# Exploring an antibody interface with a bacterial acetyltransferase

The starting design is an antibody Fv modelled against bacterial ribosomal-protein-alanine N-acetyltransferase.

Target: MGYKLDKDEIKNGYTTEAVKRGIDIIFNDFKLHRIEANIMPKNKPSLKVVEKLGFYNEGIAYKYLKINGKWEDHIHMVLLNDKV

Starting design: VH: EVQLQESGPSLVKPSQTLSLTCSVTGDSDTDGRGSWIRKFPGNKLEYMGYITVFGDTYYHPSLKSRISITRDTSKNQYYLQLNSVTTEDTATYYCARDQPEYWGQGTSVTVSS VL: DIVLTQSPATLSVTPGDSVSLSCRASQSISINVHWYQQKSHESPRLLIKYAKYLESGIPSRFSGSGSGTDFTLSINSVETEDFGMYFCQQNLKRHPTFGGGTKLEIK

Predicted complex (target, then binder):
């Protein structure tokens, strides 16, 4: 059972702090086991946020979303809650 | 810009515990994933383990019986303890952040009688 | 445990040469490989993430390629500041490992 964090484009102004607070709620209040984020490799700001927070790569979602008329690969990043 | 600095002893006797501190500056509003990595004589790198901002730890299998990585977010520090050291633990120890793209200067630790 | 095997162990070249450094994984790691440079008496420096994406400030003469088990770091026209150790690293899942390194040295 998991939650998907969608960060396709950076105009929302999410900070590492805001994402961390959201993760705390998801893991501690909702007791979910897994958070996923699918991030284009070229989206360096989003990759930096999830890497800083300890997400690890589980693979590639090839041609995951069509963006500006082009199907883009996404890095499948995962954070597990081992306490549930 | 994130800056890291290792501190601790440069000489430890066999069977003792190696304790190192990583102090992080330049990142005022959150921790990041903190790693410990060491370089042996002969230029081999070993990723010892890491601690997430949520306190979860992941260790190299060969070390997991002897290693502990902890953190104190109020001080912007994280720590390495390596128990029961031998001369084979002689290395340069680095703390590192995130990917890691931010590395400390490294601290040389010799394990010798 | 994912083993990364780097070859050659040492590569002796003259500045201006173009070179390729190999990193092979014991099992598929998709594009989850990162390249680091370490010069004498310095800390490692991240060059490339996810097989081919250059970090900010890294000269364009560096490039990376590969997927699955075979990865390559290429340096077009080696400069004198490029000599040193090069490491690949994987972080698929939660157990990162480094390759054994390639020493790039002046001929």
């Amino acid at each position: 059972m998991g939650y998907k964090l969608d960060k396709d484009e950076i105009k929302n102004g999410y900070t590492t702090e805001a994402v961390k607070r959201g993760i705390d709620i998801i893991f501690n209040d909702f007791k979910l086991h897994r958070i996923e984020a699918n991030i284009m490799p070229k989206n360096k700001p989003s990759l930096k946020v999830v890497e800083k927070l300890g997400f690890y790569n589980e693979g590639i979602a090839y041609k995951y979303l069509k963006i500006n008329g082009k199907w883009e690969d996404h890095i499948h990043m995962v954070l597990l809650n081992d306490k549930v | 810009e994130v800056q890291l600095q290792e501190s601790g002893p440069s000489l430890v006797k066999p069977s003792q515990t190696l304790s190192l501190t990583c102090s992080v500056t330049g990142d005022s509003d959150t921790d990041g994933r903190g790693s410990w990595i060491r370089k042996f004589p002969g230029n081999k790198l070993e990723y010892m383990g890491y601690i997430t901002v949520f306190g979860d730890t992941y260790y190299h299998p060969s070390l997991k019986s002897r290693i502990s990585i902890t953190r104190d977010t109020s001080k912007n520090q994280y720590y390495l303890q390596l128990n029961s050291v031998t001369t084979e633990d002689t290395a340069t120890y680095y703390c590192a952040r995130d990917q890691p793209e931010y590395w400390g200067q490294g601290t040389s630790v010799t394990v010798s009688s | 445990d994912i083993v990364l095997t780097q070859s050659p162990a040492t590569l002796s070249v003259t500045p201006g040469d173009s070179v390729s450094l190999s990193c092979r994984a014991s099992q598929s790691i998709s594009i989850n490989v990162h390249w680091y440079q370490q010069k004498s008496h310095e800390s490692p420096r991240l060059l490339i993430k996810y097989a081919k994406y250059l970090e900010s400030g890294i000269p364009s003469r560096f490039s990376g390629s590969g997927s699955g088990t075979d990865f390559t770091l290429s340096i077009n026209s080696v400069e004198t500041e490029d000599f040193g150790m090069y490491f690949c690293q994987q972080n698929l899942k939660r157990h990162p490992t480094f390759g054994g390194g390639t020493k790039l040295e002046i001929k």

Numbering is sequential along each chain. Heavy-chain Val53 and Phe54 rest on a patch formed by target Lys20, Ile23, Asp24, Leu53 and Leu79. Heavy-chain Glu101 and light-chain Lys49 form salt bridges with target Lys48 and Glu51, respectively, while CDR-L3 meets the target strand around Asn57. All structures and binding effects here are computed, with none measured experimentally.

## Trial 1: light-chain K93G

Lys93 in CDR-L3 shares a backbone hydrogen bond with target Asn57. What happens without its side chain?

Result: The mutation is predicted to improve binding and enters the working design. The backbone bond persists, and light-chain Asn32 switches from packing against target Asn57 to hydrogen bonding with it. Glycine's flexibility may help the loop settle.

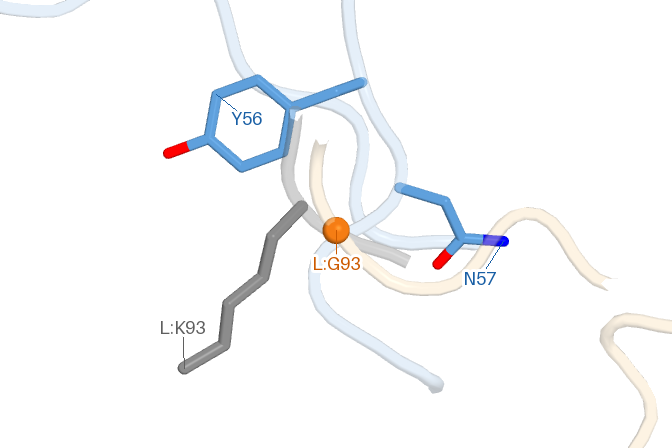
Light-chain K93G, with the old side chain gray, the new residue orange, and target Tyr56 and Asn57 blue. Each close-up shows one of several predicted models, with close polar atoms joined by dashes; the text goes by what most predictions agree on, which may be fewer bonds.

## Trial 2: heavy-chain F54L and E101D

Phe54 in CDR-H2 touches target Lys20, Ile23 and Leu79, and Glu101 in CDR-H3 pairs with target Lys48. How do smaller counterparts fare?

Result: The pair is expected to hurt and is dropped. Asp101 keeps the salt bridge but sits near negatively charged target Glu51. Leu54 touches only target Lys20, which heavy-chain Val53 releases. Lost packing or repulsion could be responsible.

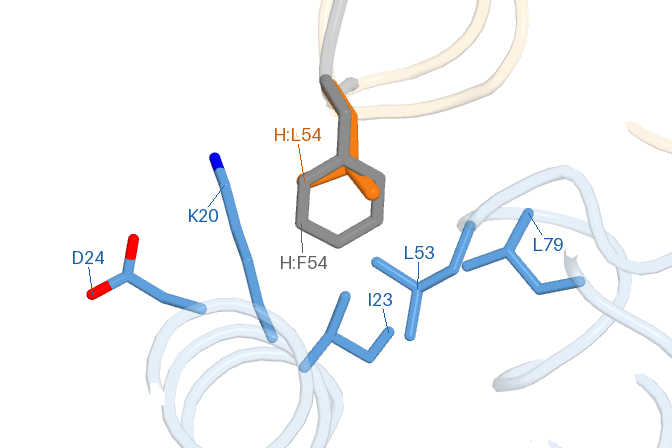
Heavy-chain F54L beside target Lys20, Ile23 and Leu79.

## Trial 3: heavy-chain F54L

What if leucine replaces the ring against target Lys20, Ile23 and Leu79, with nothing else changed?

Result: This is predicted to impair binding, so Phe54 stays. Leucine trades those contacts for target Phe27, suggesting that the broad aromatic ring spans this patch better.

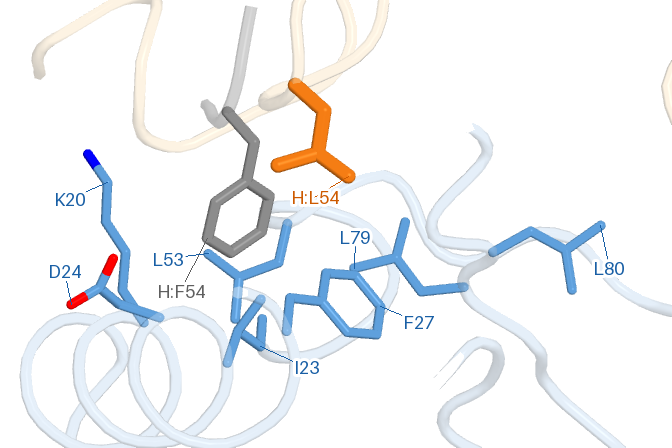
Heavy-chain F54L with target Lys20, Ile23, Phe27 and Leu79.

## Trial 4: heavy-chain Q99D

Gln99 in CDR-H3 grazes target Glu51. What does an acid do here?

Result: Predicted binding is essentially unchanged, and Gln99 remains. Asp99 puts negative charge near target Glu51, while light-chain Ile31 gains contact with target Ile75. These effects may offset each other.

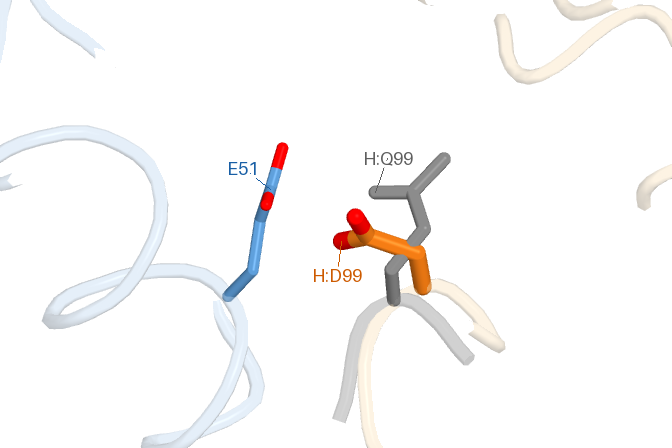
Heavy-chain Q99D near target Glu51.

## Trial 5: light-chain N91R and L92F

In CDR-L3, Asn91 brushes target Asn57 and Leu92 rests against target Glu58. What comes of enlarging both?

Result: The pair is expected to neither help nor hurt and is set aside. Arg91 forms a salt bridge with target Glu51, and Phe92 covers target Asn57 through Gly59. The added contacts leave the neutral outcome unexplained.

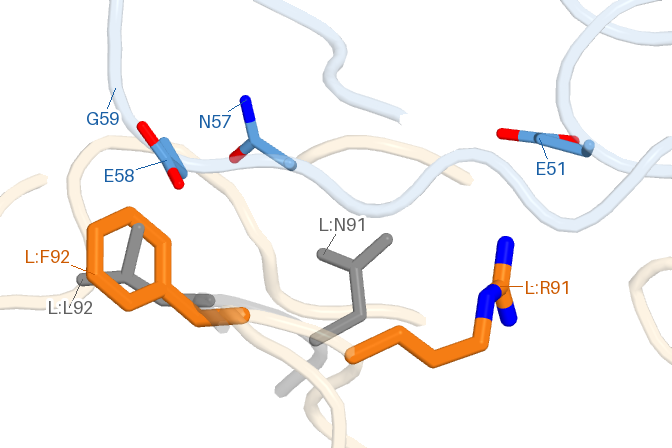
Light-chain N91R and L92F with target Glu51, Asn57, Glu58 and Gly59.

## Trial 6: heavy-chain D56I

Asp56 in CDR-H2 just reaches target Leu80 and Lys83. How does a hydrophobic replacement fare?

Result: It is expected to help and joins the working design. Ile56 only skims target Phe27 and Leu80 through Asp82. Elsewhere, heavy-chain Arg33 gains a hydrogen bond to the target Phe55 backbone, and heavy-chain Phe54 meets target Leu53. Removing an acid from partly hydrophobic, partly acidic surroundings may explain the gain.

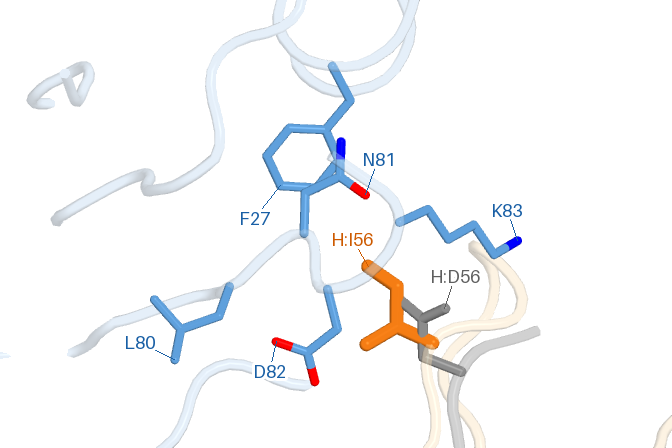
Heavy-chain D56I near target Phe27 and Leu80 through Lys83.

## Trial 7: light-chain S30D

Ser30 in CDR-L1 lightly touches target Ile60 and Tyr62. Does aspartate suit this spot?

Result: Binding is predicted to stay about level, so serine remains. Asp30 contacts target Ile60 and hydrogen bonds to target Tyr62, but heavy-chain Arg33 loses its bond to target Phe55. Gains and losses may balance.

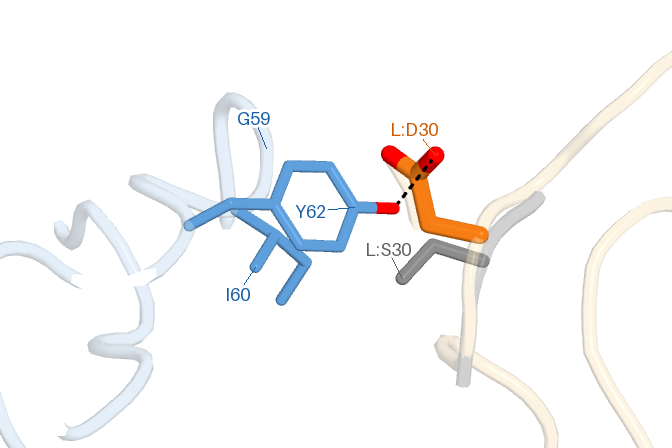
Light-chain S30D beside target Gly59, Ile60 and Tyr62.

## Trial 8: light-chain Y53K

Tyr53 in CDR-L2 lies against target Pro41 and Lys42. What happens with lysine instead?

Result: The mutation is predicted to impair binding severely and is discarded. Lys53 contacts target Pro41 and Lys44 and hydrogen bonds to the proline's backbone, but light-chain Ile31 loses that proline. A flexible positive side chain probably suits this lysine-rich surface less than a neutral ring does.

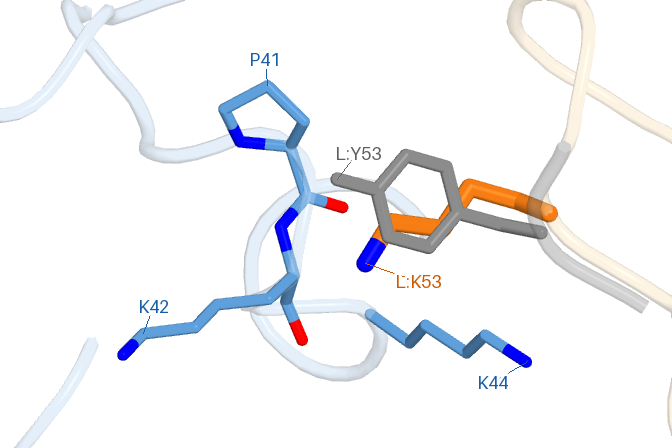
Light-chain Y53K with target Pro41, Lys42 and Lys44.

## Trial 9: heavy-chain R97T

Arg97 in CDR-H3 sits near target Lys52, another positive charge. What does neutral threonine change?

Result: It is expected to hurt, and arginine stays. Thr97 makes no lasting target contact, and the bond from heavy-chain Arg33 to target Phe55 disappears. Neutral trials lose that bond too, so arginine may matter instead for loop shape.

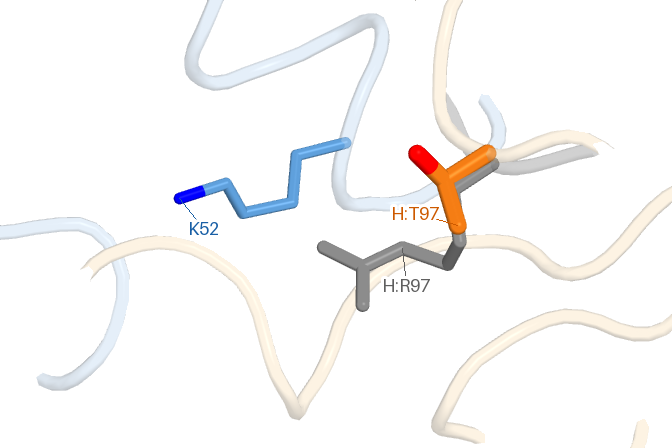
Heavy-chain R97T and target Lys52.

## Trial 10: heavy-chain D31Y

Asp31 in CDR-H1 has only glancing contact with target Lys52. What does an aromatic side chain do?

Result: Little change in binding is predicted, and the mutation is left out. Tyr31 lies along target Thr16, Glu17 and Lys20, while heavy-chain Phe54 loses target Asp24. Packing may simply be redistributed.

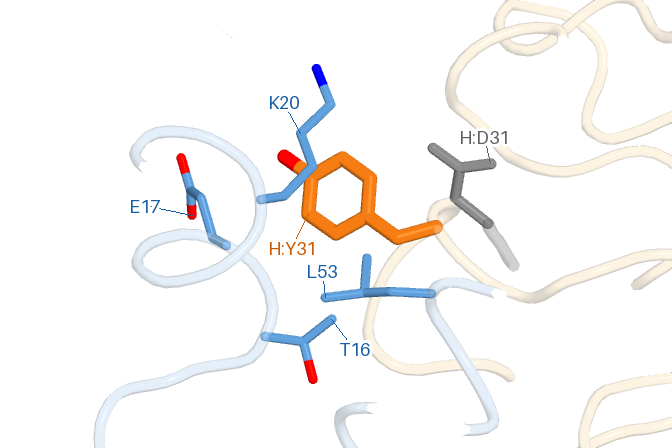
Heavy-chain D31Y with target Thr16, Glu17 and Lys20.

## Trial 11: heavy-chain I56Y

Ile56 skims target Phe27 and Leu80 through Asp82. Does tyrosine's longer reach matter?

Result: No real difference is expected, so isoleucine remains. Tyr56 settles against target Phe27, Asn81 and Asp82. Losing the original aspartate appears more important than filling this space.

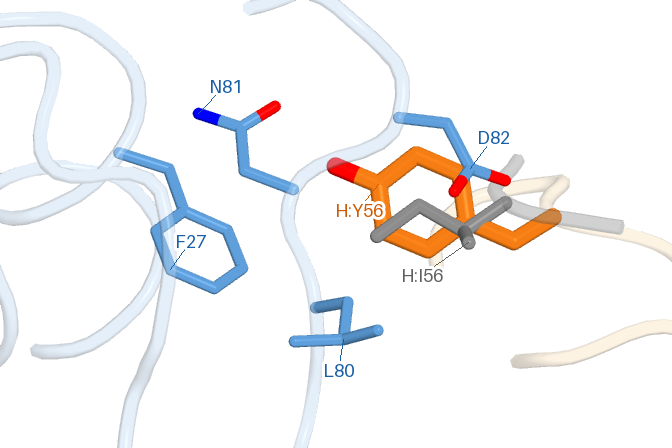
Heavy-chain I56Y beside target Phe27, Leu80, Asn81 and Asp82.

## Trial 12: heavy-chain Q99R and light-chain S30F

Heavy-chain Gln99 grazes target Glu51, and light-chain Ser30 brushes target Ile60 and Tyr62. How do a positive charge and a ring fare?

Result: Together they are predicted to impair binding, and neither is kept. Arg99 forms a salt bridge with target Glu51, and Phe30 leans on target Ile60. These contacts neither explain the decline nor single out one mutation.

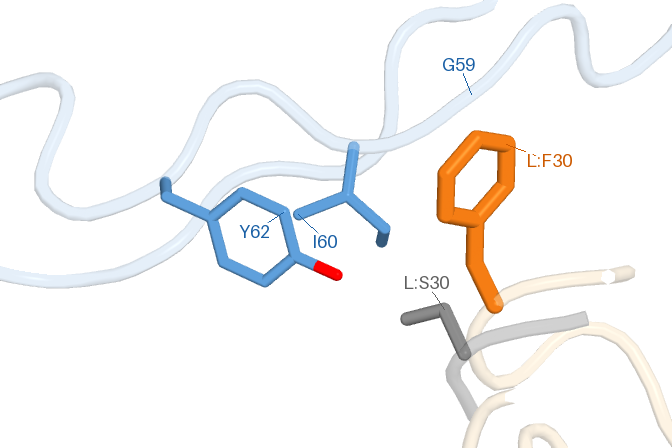
Light-chain S30F near target Gly59, Ile60 and Tyr62.

## Trial 13: heavy-chain G32E and light-chain G93S

Heavy-chain Gly32 in CDR-H1 scarcely meets target Lys52, while light-chain Gly93 bonds to the target Asn57 backbone. What if both gain side chains?

Result: The pair is expected to hurt greatly, so both glycines stay. Ser93 keeps the backbone bond, and Glu32 forms a salt bridge with target Lys52, which loses contact with heavy-chain Asp98. Either loop may need glycine's small size or flexibility.

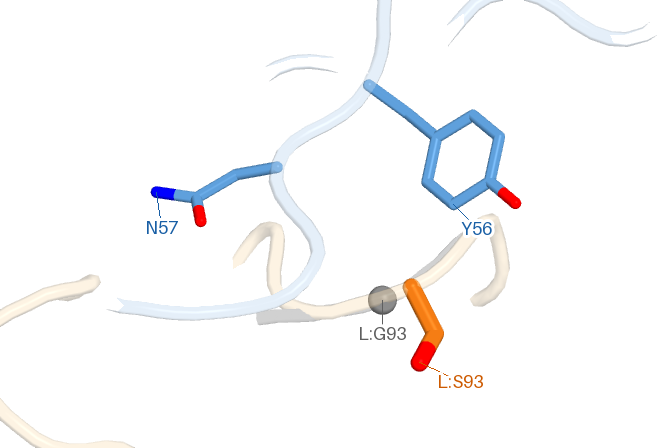
Light-chain G93S with target Tyr56 and Asn57.

## Trial 14: heavy-chain T52I and light-chain K49N

Heavy-chain Thr52 in CDR-H2 touches target Gly54, and light-chain framework Lys49 pairs with target Glu51. What follows from replacing both?

Result: The combination is predicted to impair binding and is dropped. Ile52 adds contact with target Leu79, but Asn49 cannot form the salt bridge, and heavy-chain Phe54 loses target Lys20 and Leu53. Either loss could outweigh the new contacts.

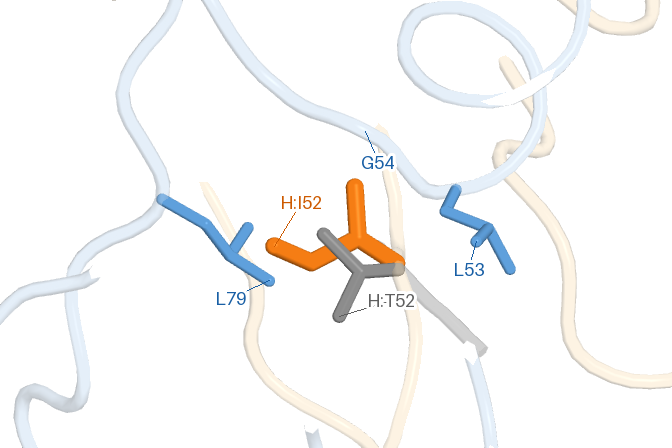
Heavy-chain T52I beside target Leu53, Gly54 and Leu79.

## Trial 15: light-chain N32S and H95A

Asn32 in CDR-L1 hydrogen bonds to target Asn57, while His95 in CDR-L3 has no consistent target contact. What does shrinking both do?

Result: The pair is predicted to improve binding and enters the working design. Ser32 keeps the bond, and Ala95 still lacks steady contact. Light-chain Asn91 and Leu92 now engage target Asn57, and light-chain Ser30 hydrogen bonds to target Tyr62. Smaller residues may let the loops fit closer, though neither mutation can be credited alone.

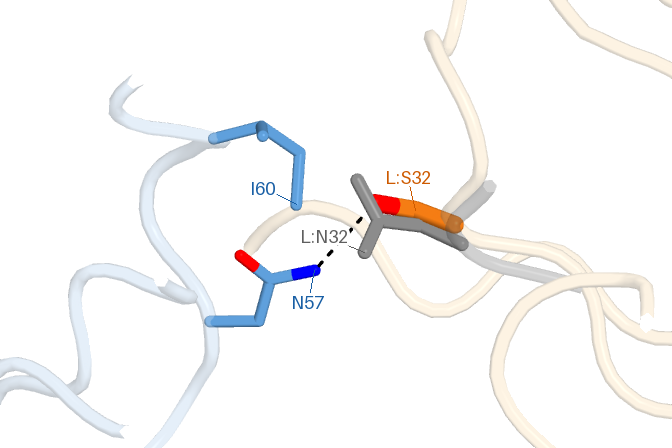
Light-chain N32S with target Asn57 and Ile60.

## Trial 16: light-chain E55Y

Glu55 in CDR-L2 only just meets target Lys44. How does tyrosine compare?

Result: Binding is expected to remain similar, and glutamate stays. Tyr55 finds no stable target partner, suggesting a peripheral position.

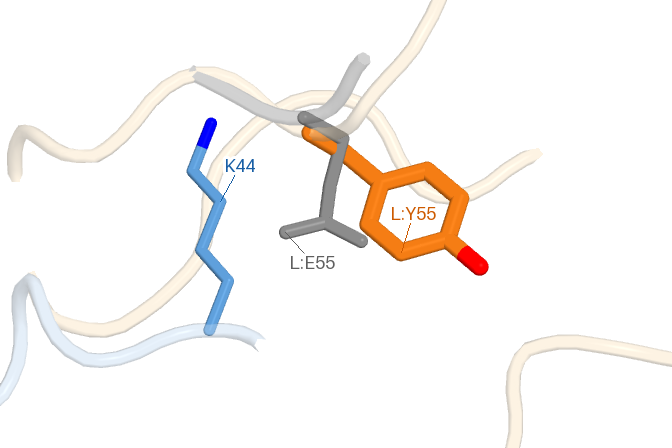
Light-chain E55Y and target Lys44.

## Which design comes out best?

The best design carries heavy-chain D56I and light-chain N32S, K93G and H95A. Together they are predicted to improve binding greatly over the start, with moderate confidence in the modelled interface.

Final design: VH: EVQLQESGPSLVKPSQTLSLTCSVTGDSDTDGRGSWIRKFPGNKLEYMGYITVFGITYYHPSLKSRISITRDTSKNQYYLQLNSVTTEDTATYYCARDQPEYWGQGTSVTVSS VL: DIVLTQSPATLSVTPGDSVSLSCRASQSISISVHWYQQKSHESPRLLIKYAKYLESGIPSRFSGSGSGTDFTLSINSVETEDFGMYFCQQNLGRAPTFGGGTKLEIK

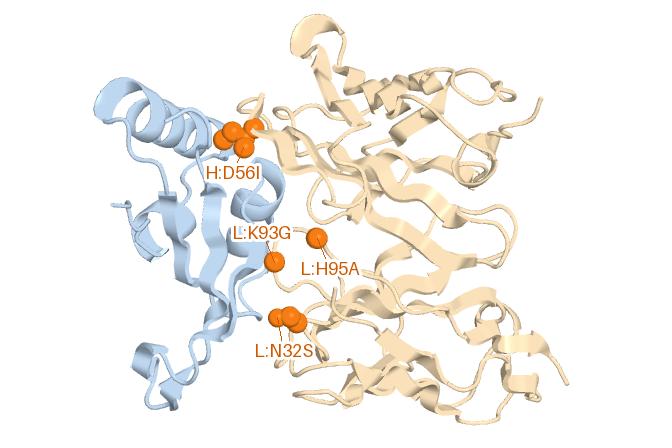
The final complex, with the target pale blue, the binder pale orange and mutated side chains as orange spheres.

## What does this target want from a binder?

The predictions favor two aromatic anchors: heavy-chain Phe54 against target Lys20, Ile23 and Leu79, and light-chain Tyr53 against target Pro41 and Lys42. The favored design also retains acidic heavy-chain Glu101 opposite target Lys48, and basic light-chain Lys49 opposite target Glu51.

Around target Asn57, the predictions favor hydrogen bonds and small light-chain residues: Gly93, and Ser32 combined with Ala95. On the heavy chain, they favor uncharged isoleucine or tyrosine at position 56, Arg97 despite its positive neighbor, and possibly Gly32.

They argue against swapping the anchors for smaller or positively charged residues, and against adding bulk or salt bridges merely to make more contacts.